Mutations in a minibinder against a pyridine nucleotide-disulphide oxidoreductase dimerisation domain

The starting design is a 75-residue helical minibinder that lays its third helix across the target, an alphaproteobacterial protein containing a pyridine nucleotide-disulphide oxidoreductase dimerisation domain. All structures here are modeled, so every effect on binding is a prediction rather than a measurement.

Target: MRKKKKFNYYNIPTAVFSYPNYAFVGFSEHEAKKKFTQVEVFKSTFTPLKYSMSKIKSKVFIKLIVSGKQQKIRGIHYIGENAAEIIQGFSVAVVNGLTKKQLDRTLGIHPTSAEEIVTLKNKQY

Starting design: MSLAEHARRFRESERYRALRRQFRSNPRLREGARDLYDTLGPAELRRLARAFKDEGGDLALADQAIFVIDFIREQ

This is the structural model for those sequences.
């Protein structure tokens, strides 16, 4: 008989906190470095454009984790307004094994905070 | 009100207790908090909490930063 469906707990999209302004899907940086080779991390911290003309400043932080020569996406972490909704959408990319090249070909919706995820270019440093 | 006074009130709140219960039961939440702490560090997390609080920002984010610092340091 069959039976053996492996559930990948790392692909469960997760909102951190009950009013979630932090969410992630896939691996943490530590988990990815233990499991995969050639791990690269892309990061960005920015103020959403809708607040740029305001005295009120809010921040977004994004971390994208990839591995291997194909730069397969292993994790996406997001701090900021709407994090859970944004990660829910991008979880499809992680679950289906998208590469960074495929992610970067996606046109972003301007102006949104989430478009930063598809415009991250070699920002690890 | 100062960030320190805000943090004291938050730590005494039902919201803080609820977060501790939620994190106790969910290892993915604990991994997320650790990753955030390892990435930003306590100094940057405090700066974010102050920005969220003082600039009319999202107090839930300020609370989250305070909680992450507390939770990870107690592990």
């Amino acid at each position: 008989m069959r039976k053996k469906k492996k559930f990948n707990y790392y692909n469960i999209p997760t909102a951190v906190f009950s009013y979630p302004n932090y969410a992630f899907v896939g691996f943490s940086e530590h988990e990815a470095k233990k499991k995969f080779t050639q791990v690269e991390v892309f990061k960005s911290t920015f103020t959403p454009l809708k607040y740029s003309m305001s005295k009120i400043k809010s921040k977004v932080f994004i971390k994208l984790i990839v591995s291997g020569k194909q730069q397969k996406i292993r994790g996406i972490h997001y701090i900021g307004e709407n994090a859970a909704e944004i990660i829910q959408g991008f979880s499809v990319a992680v679950v289906n094994g998208l590469t960074k090249k495929q992610l970067d070909r996606t046109l972003g919706i301007h102006p949104t905070s989430a478009e930063e995820i598809v415009t991250l270019k070699n920002k690890q440093y | 009100m100062s960030l320190a006074e805000h943090a004291r009130r938050f730590r005494e709140s039902e919201r803080y207790r609820a977060l501790r219960r939620q994190f106790r039961s969910n290892p993915r939440l604990r991994e997320g908090a650790r990753d955030l702490y390892d990435t930003l560090g306590p100094a940057e997390l405090r700066r974010l909490a102050r920005a969220f609080k003082d600039e009319g920002g999202d107090l839930a984010l300020a609370d989250q930063a305070i909680f992450v610092i507390d939770f990870i340091r107690e592990q």

On helix 3, binder R28 forms a salt bridge with target E31, and binder D35 and T39 both engage target K63. Helix 4 lies along the target loop around K57 and K59, while helices 2 and 5 meet target F17. Each trial mutates the working design, the best so far, and is compared with it.

In trial 1, L40M/L61S/Q64F is predicted to bind worse. Binder L40, L61 and Q64 originally rest against target F61, N21 and F17, respectively. The variant has no reliable placement, leaving its new contacts unknown.

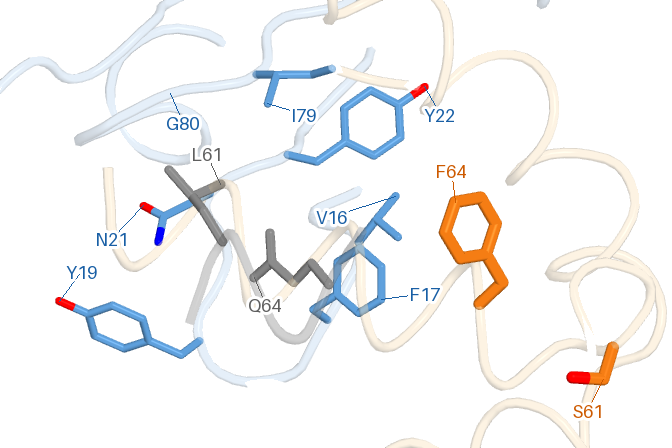
Q64F and L61S, overlaid on the earlier pose near target F17, N21 and Y22, with old side chains gray, new ones orange and target residues blue. The close-ups each come from a single predicted structure, whose polar contacts are dashed; the text goes by what most predictions agree on, which may be fewer bonds.

Trial 2, E31Q/E55V, is also predicted to bind worse. Binder E31 hydrogen-bonds to target S28 but lies near the like-charged target E31, and binder E55 touches target K57. Removing a repulsion might seem helpful, yet this pair leaves the pose uncertain.

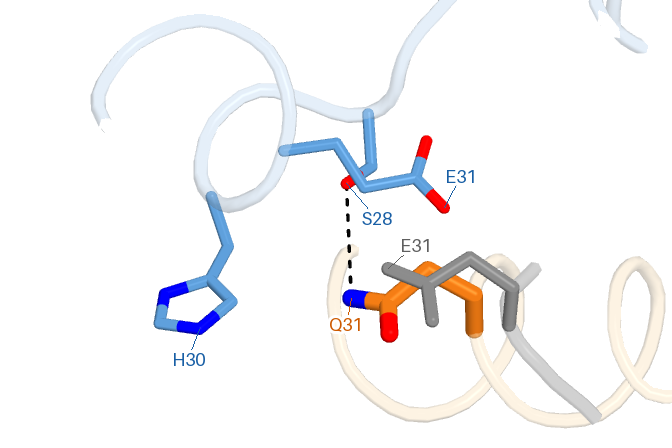
E31Q beside target S28, H30 and E31.

With E31D/L61I in trial 3, predicted binding is worse. Aspartate keeps the charge but may fall short of target S28, while isoleucine adds branching near target N21. Without a dependable pose, neither effect can be checked.

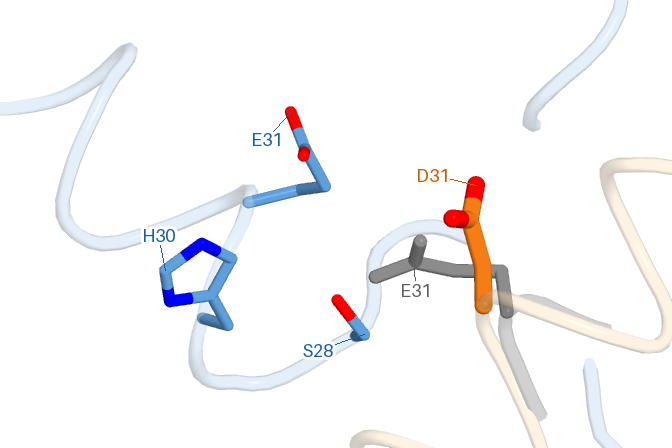
E31D near target S28, H30 and E31.

For trial 4, D35L/G56S/L61V, the prediction is worse binding and the placement is unresolved. Leucine can reproduce neither binder D35's salt bridge to target K63 nor its hydrogen bond to the target E29 backbone. That is a plausible cost, though the other mutations may contribute.

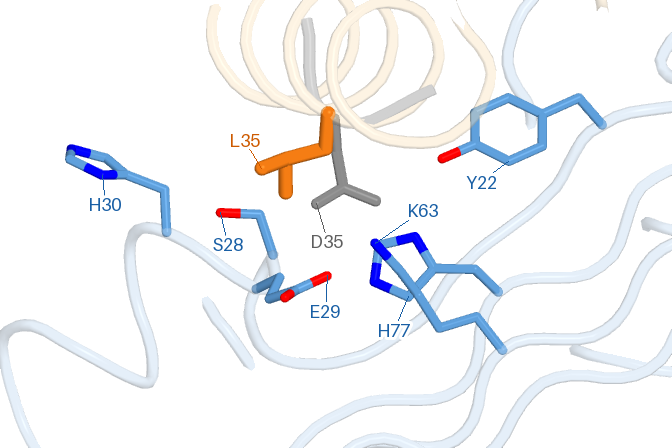
D35L on the earlier pose, near target E29, K63 and H77.

In trial 5, L40M/E55S/Q64F is predicted to bind better and becomes the working design. Binder M40 retains the contact with target F61, and S55 only grazes target I56 and K57. Position 64 trades target F17 for P20 and Y22, ring-shaped partners that suit phenylalanine, and binder R28 gains target Y9. Trial 1 shares L40M and Q64F, so any benefit from them appears to depend on positions 55 and 61.

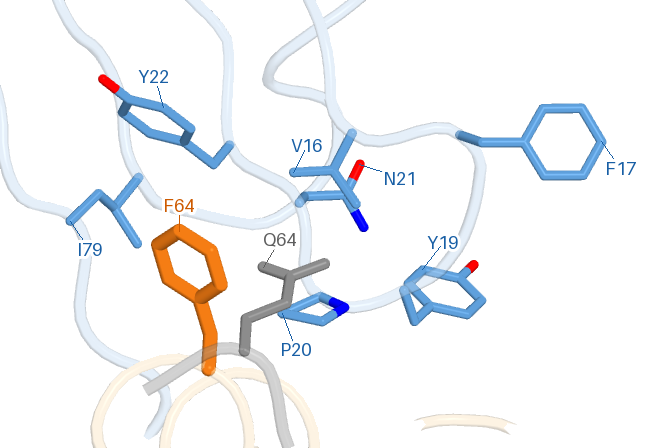
Q64F among target F17, P20 and Y22.

Trial 6, L61Y/F64H, is predicted to bind far worse, with no settled pose. In the working design, binder L61 lies against target I79 and G80, where tyrosine may be too bulky. Histidine is also a more polar partner than phenylalanine for target P20 and Y22.

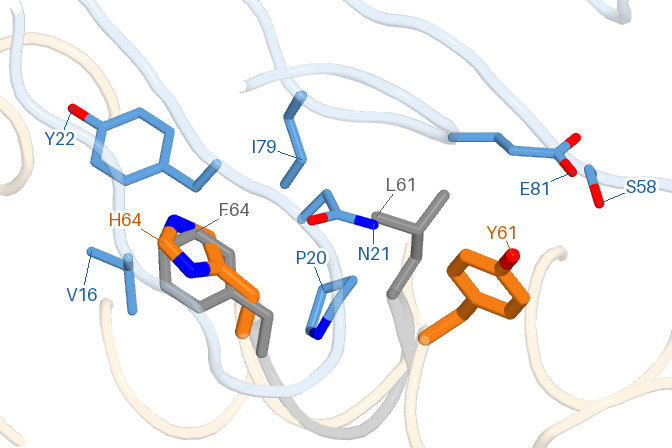
F64H and L61Y near target P20, Y22 and I79.

For D35K/L61V in trial 7, predicted binding is worse. The pose shifts: binder K35 leaves target K63 and takes up a salt bridge with target E31 and a hydrogen bond to the G26 backbone. Binder R28 loses its own bond to G26 and its contacts with target Y9 and F24, while V61 moves to target P20. The lysine seems to compete for the site that the arginine already serves.

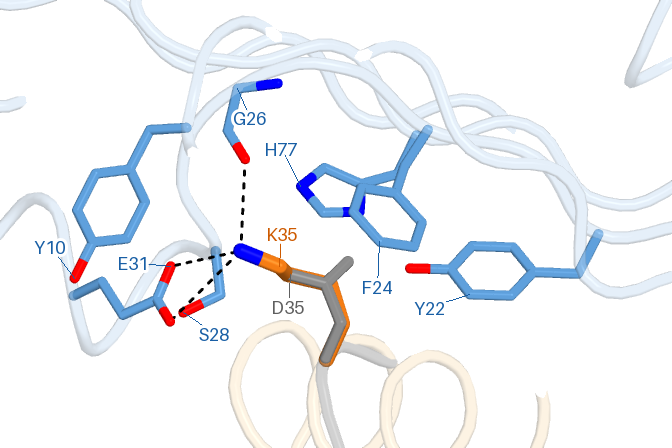
D35K near target F24, G26 and E31, with the old binder laid onto the new pose.

Trial 8 introduces T39S/L61S, which is predicted to bind far worse. Binder T39 touches target K43 and hydrogen-bonds to K63. Serine keeps the hydroxyl but lacks the methyl group, and L61S removes further nonpolar surface. The pose is too uncertain to separate these losses.

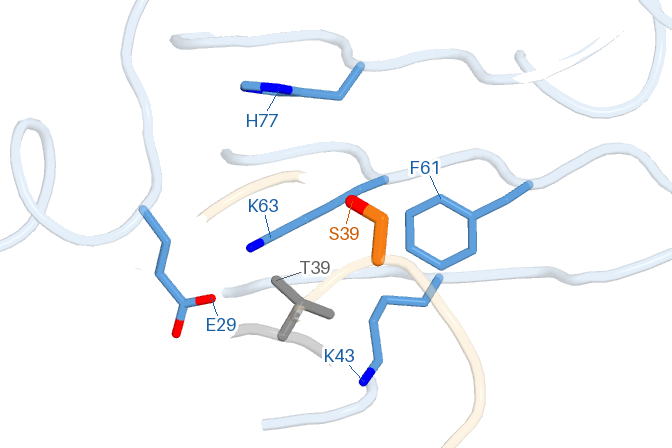
T39S on the earlier pose, near target K43, F61 and K63.

With D35H/D58N in trial 9, the prediction is far worse binding, and no trustworthy complex emerges. Both mutations remove a negative charge, one paired with target K63 and the other beside target S58. As in trials 4 and 7, losing the K63 salt bridge is a plausible cause.

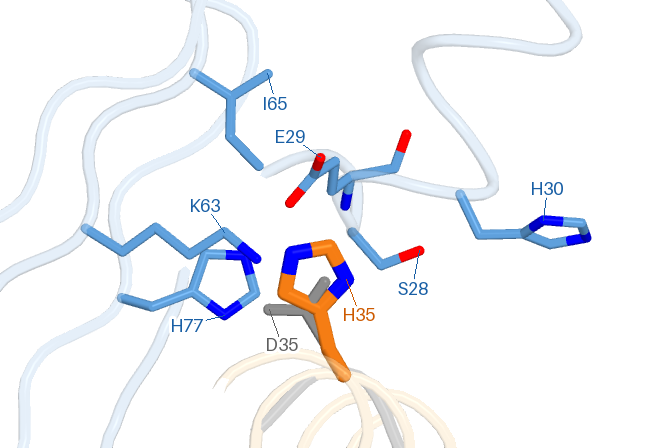
D35H on the earlier pose, near target E29, K63 and H77.

In trial 10, R28K/F64M is predicted to bind worse. Binder K28 still lies against target Y9, T14 and F24, but lacks arginine's hydrogen bond to the G26 backbone and salt bridge to target E31. Binder M64 keeps target P20 and Y22 and adds I79. The lost polar bonds are the likelier cost, suggesting that positive charge alone is insufficient at position 28.

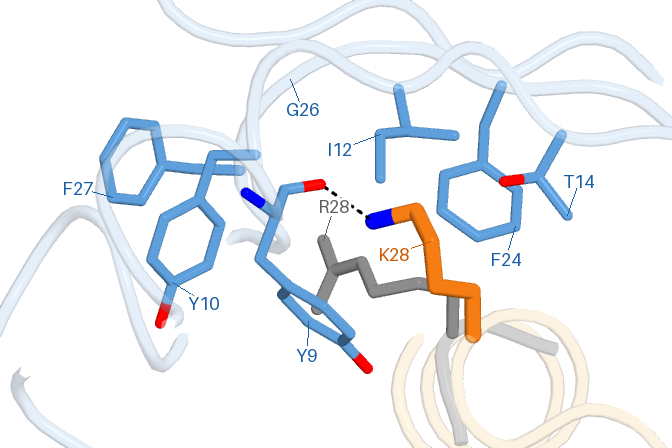
R28K among target Y9, T14, F24 and G26.

Trial 11, P27K/R28N/D35G, is predicted to bind far worse. Binder P27 only brushes target Y9, but the other two mutations remove the side chains behind both salt bridges, and glycine may loosen helix 3. The variant cannot be placed reliably.

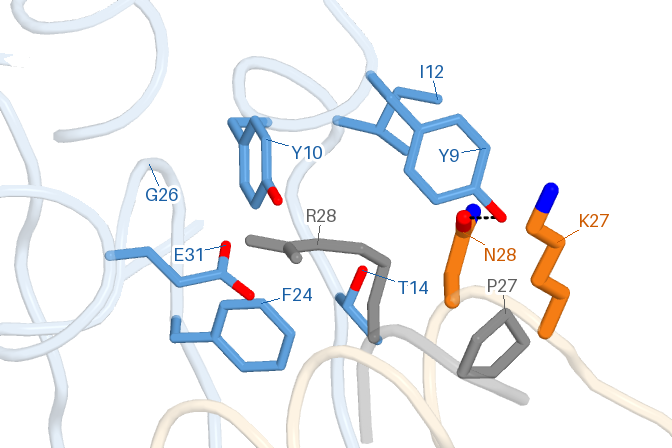
R28N and P27K near target Y9, F24 and E31.

For P27M/A60I in trial 12, predicted binding is far worse, again without a clear pose. Binder A60 sits in a loop against target Y19 and P20, where isoleucine may not fit. Replacing the proline could also disturb the start of helix 3.

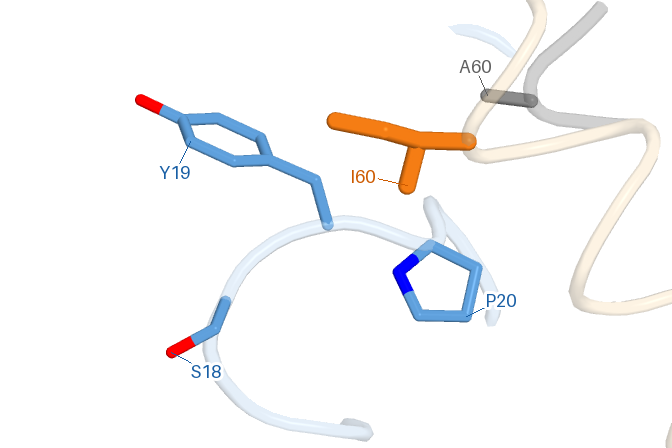
A60I beside target S18, Y19 and P20.

In trial 13, L19M/G32A/A60D is predicted to bind far worse. Binder G32 approaches closely enough for its backbone to hydrogen-bond with target Y22, so even a methyl group may intrude. Binder L19 and A60 both touch target P20, an unfavorable neighbor for a new charge. With no firm placement, these explanations remain tentative.

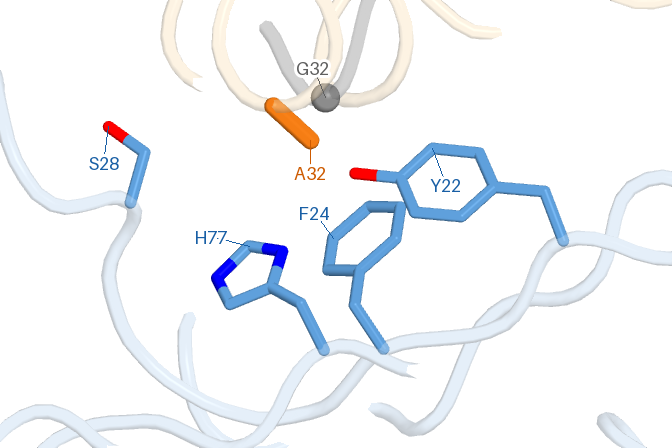
G32A near target Y22, F24, S28 and H77.

Trial 14, H6V/A65L, is predicted to bind better and is carried forward. Neither original residue makes a steady contact with the target. Afterward, binder V6 remains clear of it and L65 just reaches target I79, so the contacts do little to explain the gain.

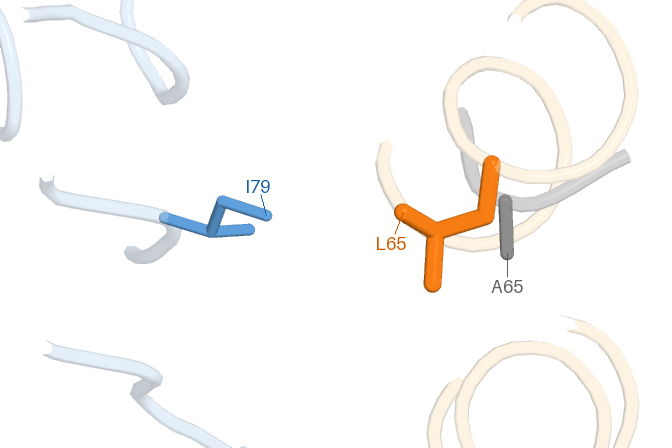
A65L beside target I79.

With A33S/L48I/L61V in trial 15, predicted binding is worse. Position 33 still only skims target Y22, and position 61, now beside target N21, keeps that contact. Binder I48 largely loses leucine's contact with target K59, and binder D58 loses a hydrogen bond to target S58. A looser hold on this loop may account for the decline.

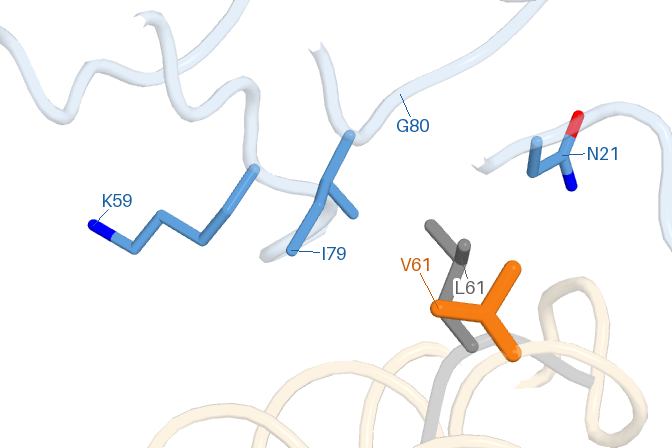
L61V near target N21, K59 and I79.

In trial 16, S55D/L61S is predicted to bind far better and becomes the working design. Where binder S55 simply touches target K57, D55 lies against I56, K57 and S58, hydrogen-bonding to the backbone of the latter two and to the S58 side chain. A short carboxylate is well suited to accepting such bonds. Binder S61 gives up target N21 and only grazes Y19 and P20, while binder Q22 loses target V16 and F17. The new bonds plausibly drive the gain, especially as L61S also appears in the weaker variants of trials 1 and 8, but neither mutation is tested alone.

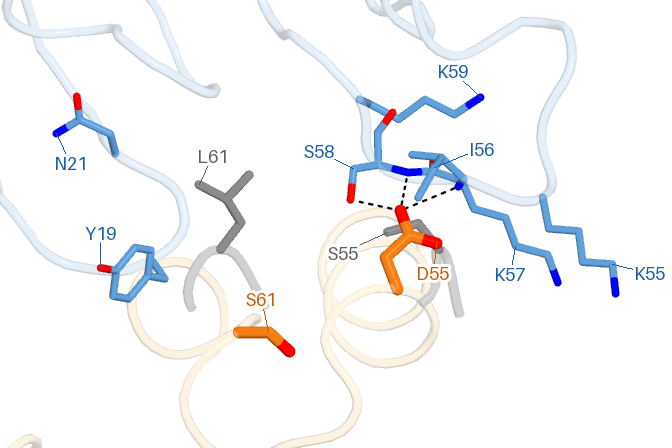
S55D and L61S near target Y19, N21, K57 and S58.

The best design overall carries H6V/L40M/E55D/L61S/Q64F/A65L. It has a confidently modeled interface and is predicted to bind far better than the start.

Final design: MSLAEVARRFRESERYRALRRQFRSNPRLREGARDLYDTMGPAELRRLARAFKDDGGDLASADFLIFVIDFIREQ

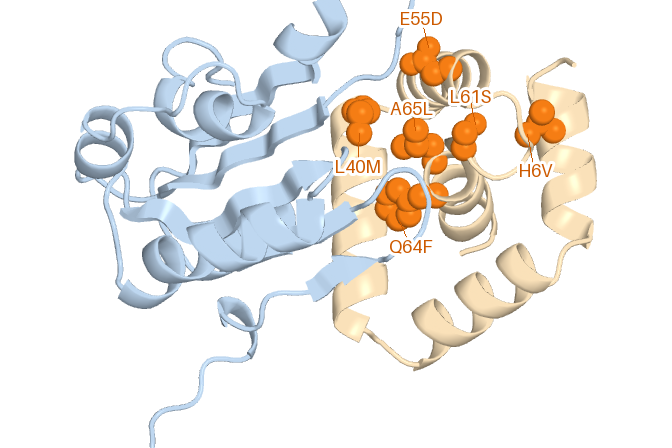
The final complex, with the target pale blue, the binder pale orange and side chains that differ from the start as orange spheres.

For this target, the predictions favor keeping the polar anchors of binder helix 3: arginine at 28 for target G26 and E31, glutamate at 31 for target S28, and aspartate at 35 and threonine at 39 for target K63. They also favor nonpolar cover, with binder L36, M40 and F64 over target V16, Y22, F61 and I79, and binder L48 and F52 against target K59. Aspartate at binder position 55 suits the target K57–S58 loop, while the preference at 61 depends on context. Changes to avoid include removing either salt bridge, shortening binder E31 or T39, and enlarging binder G32 or A60, although each of these is seen only alongside other mutations.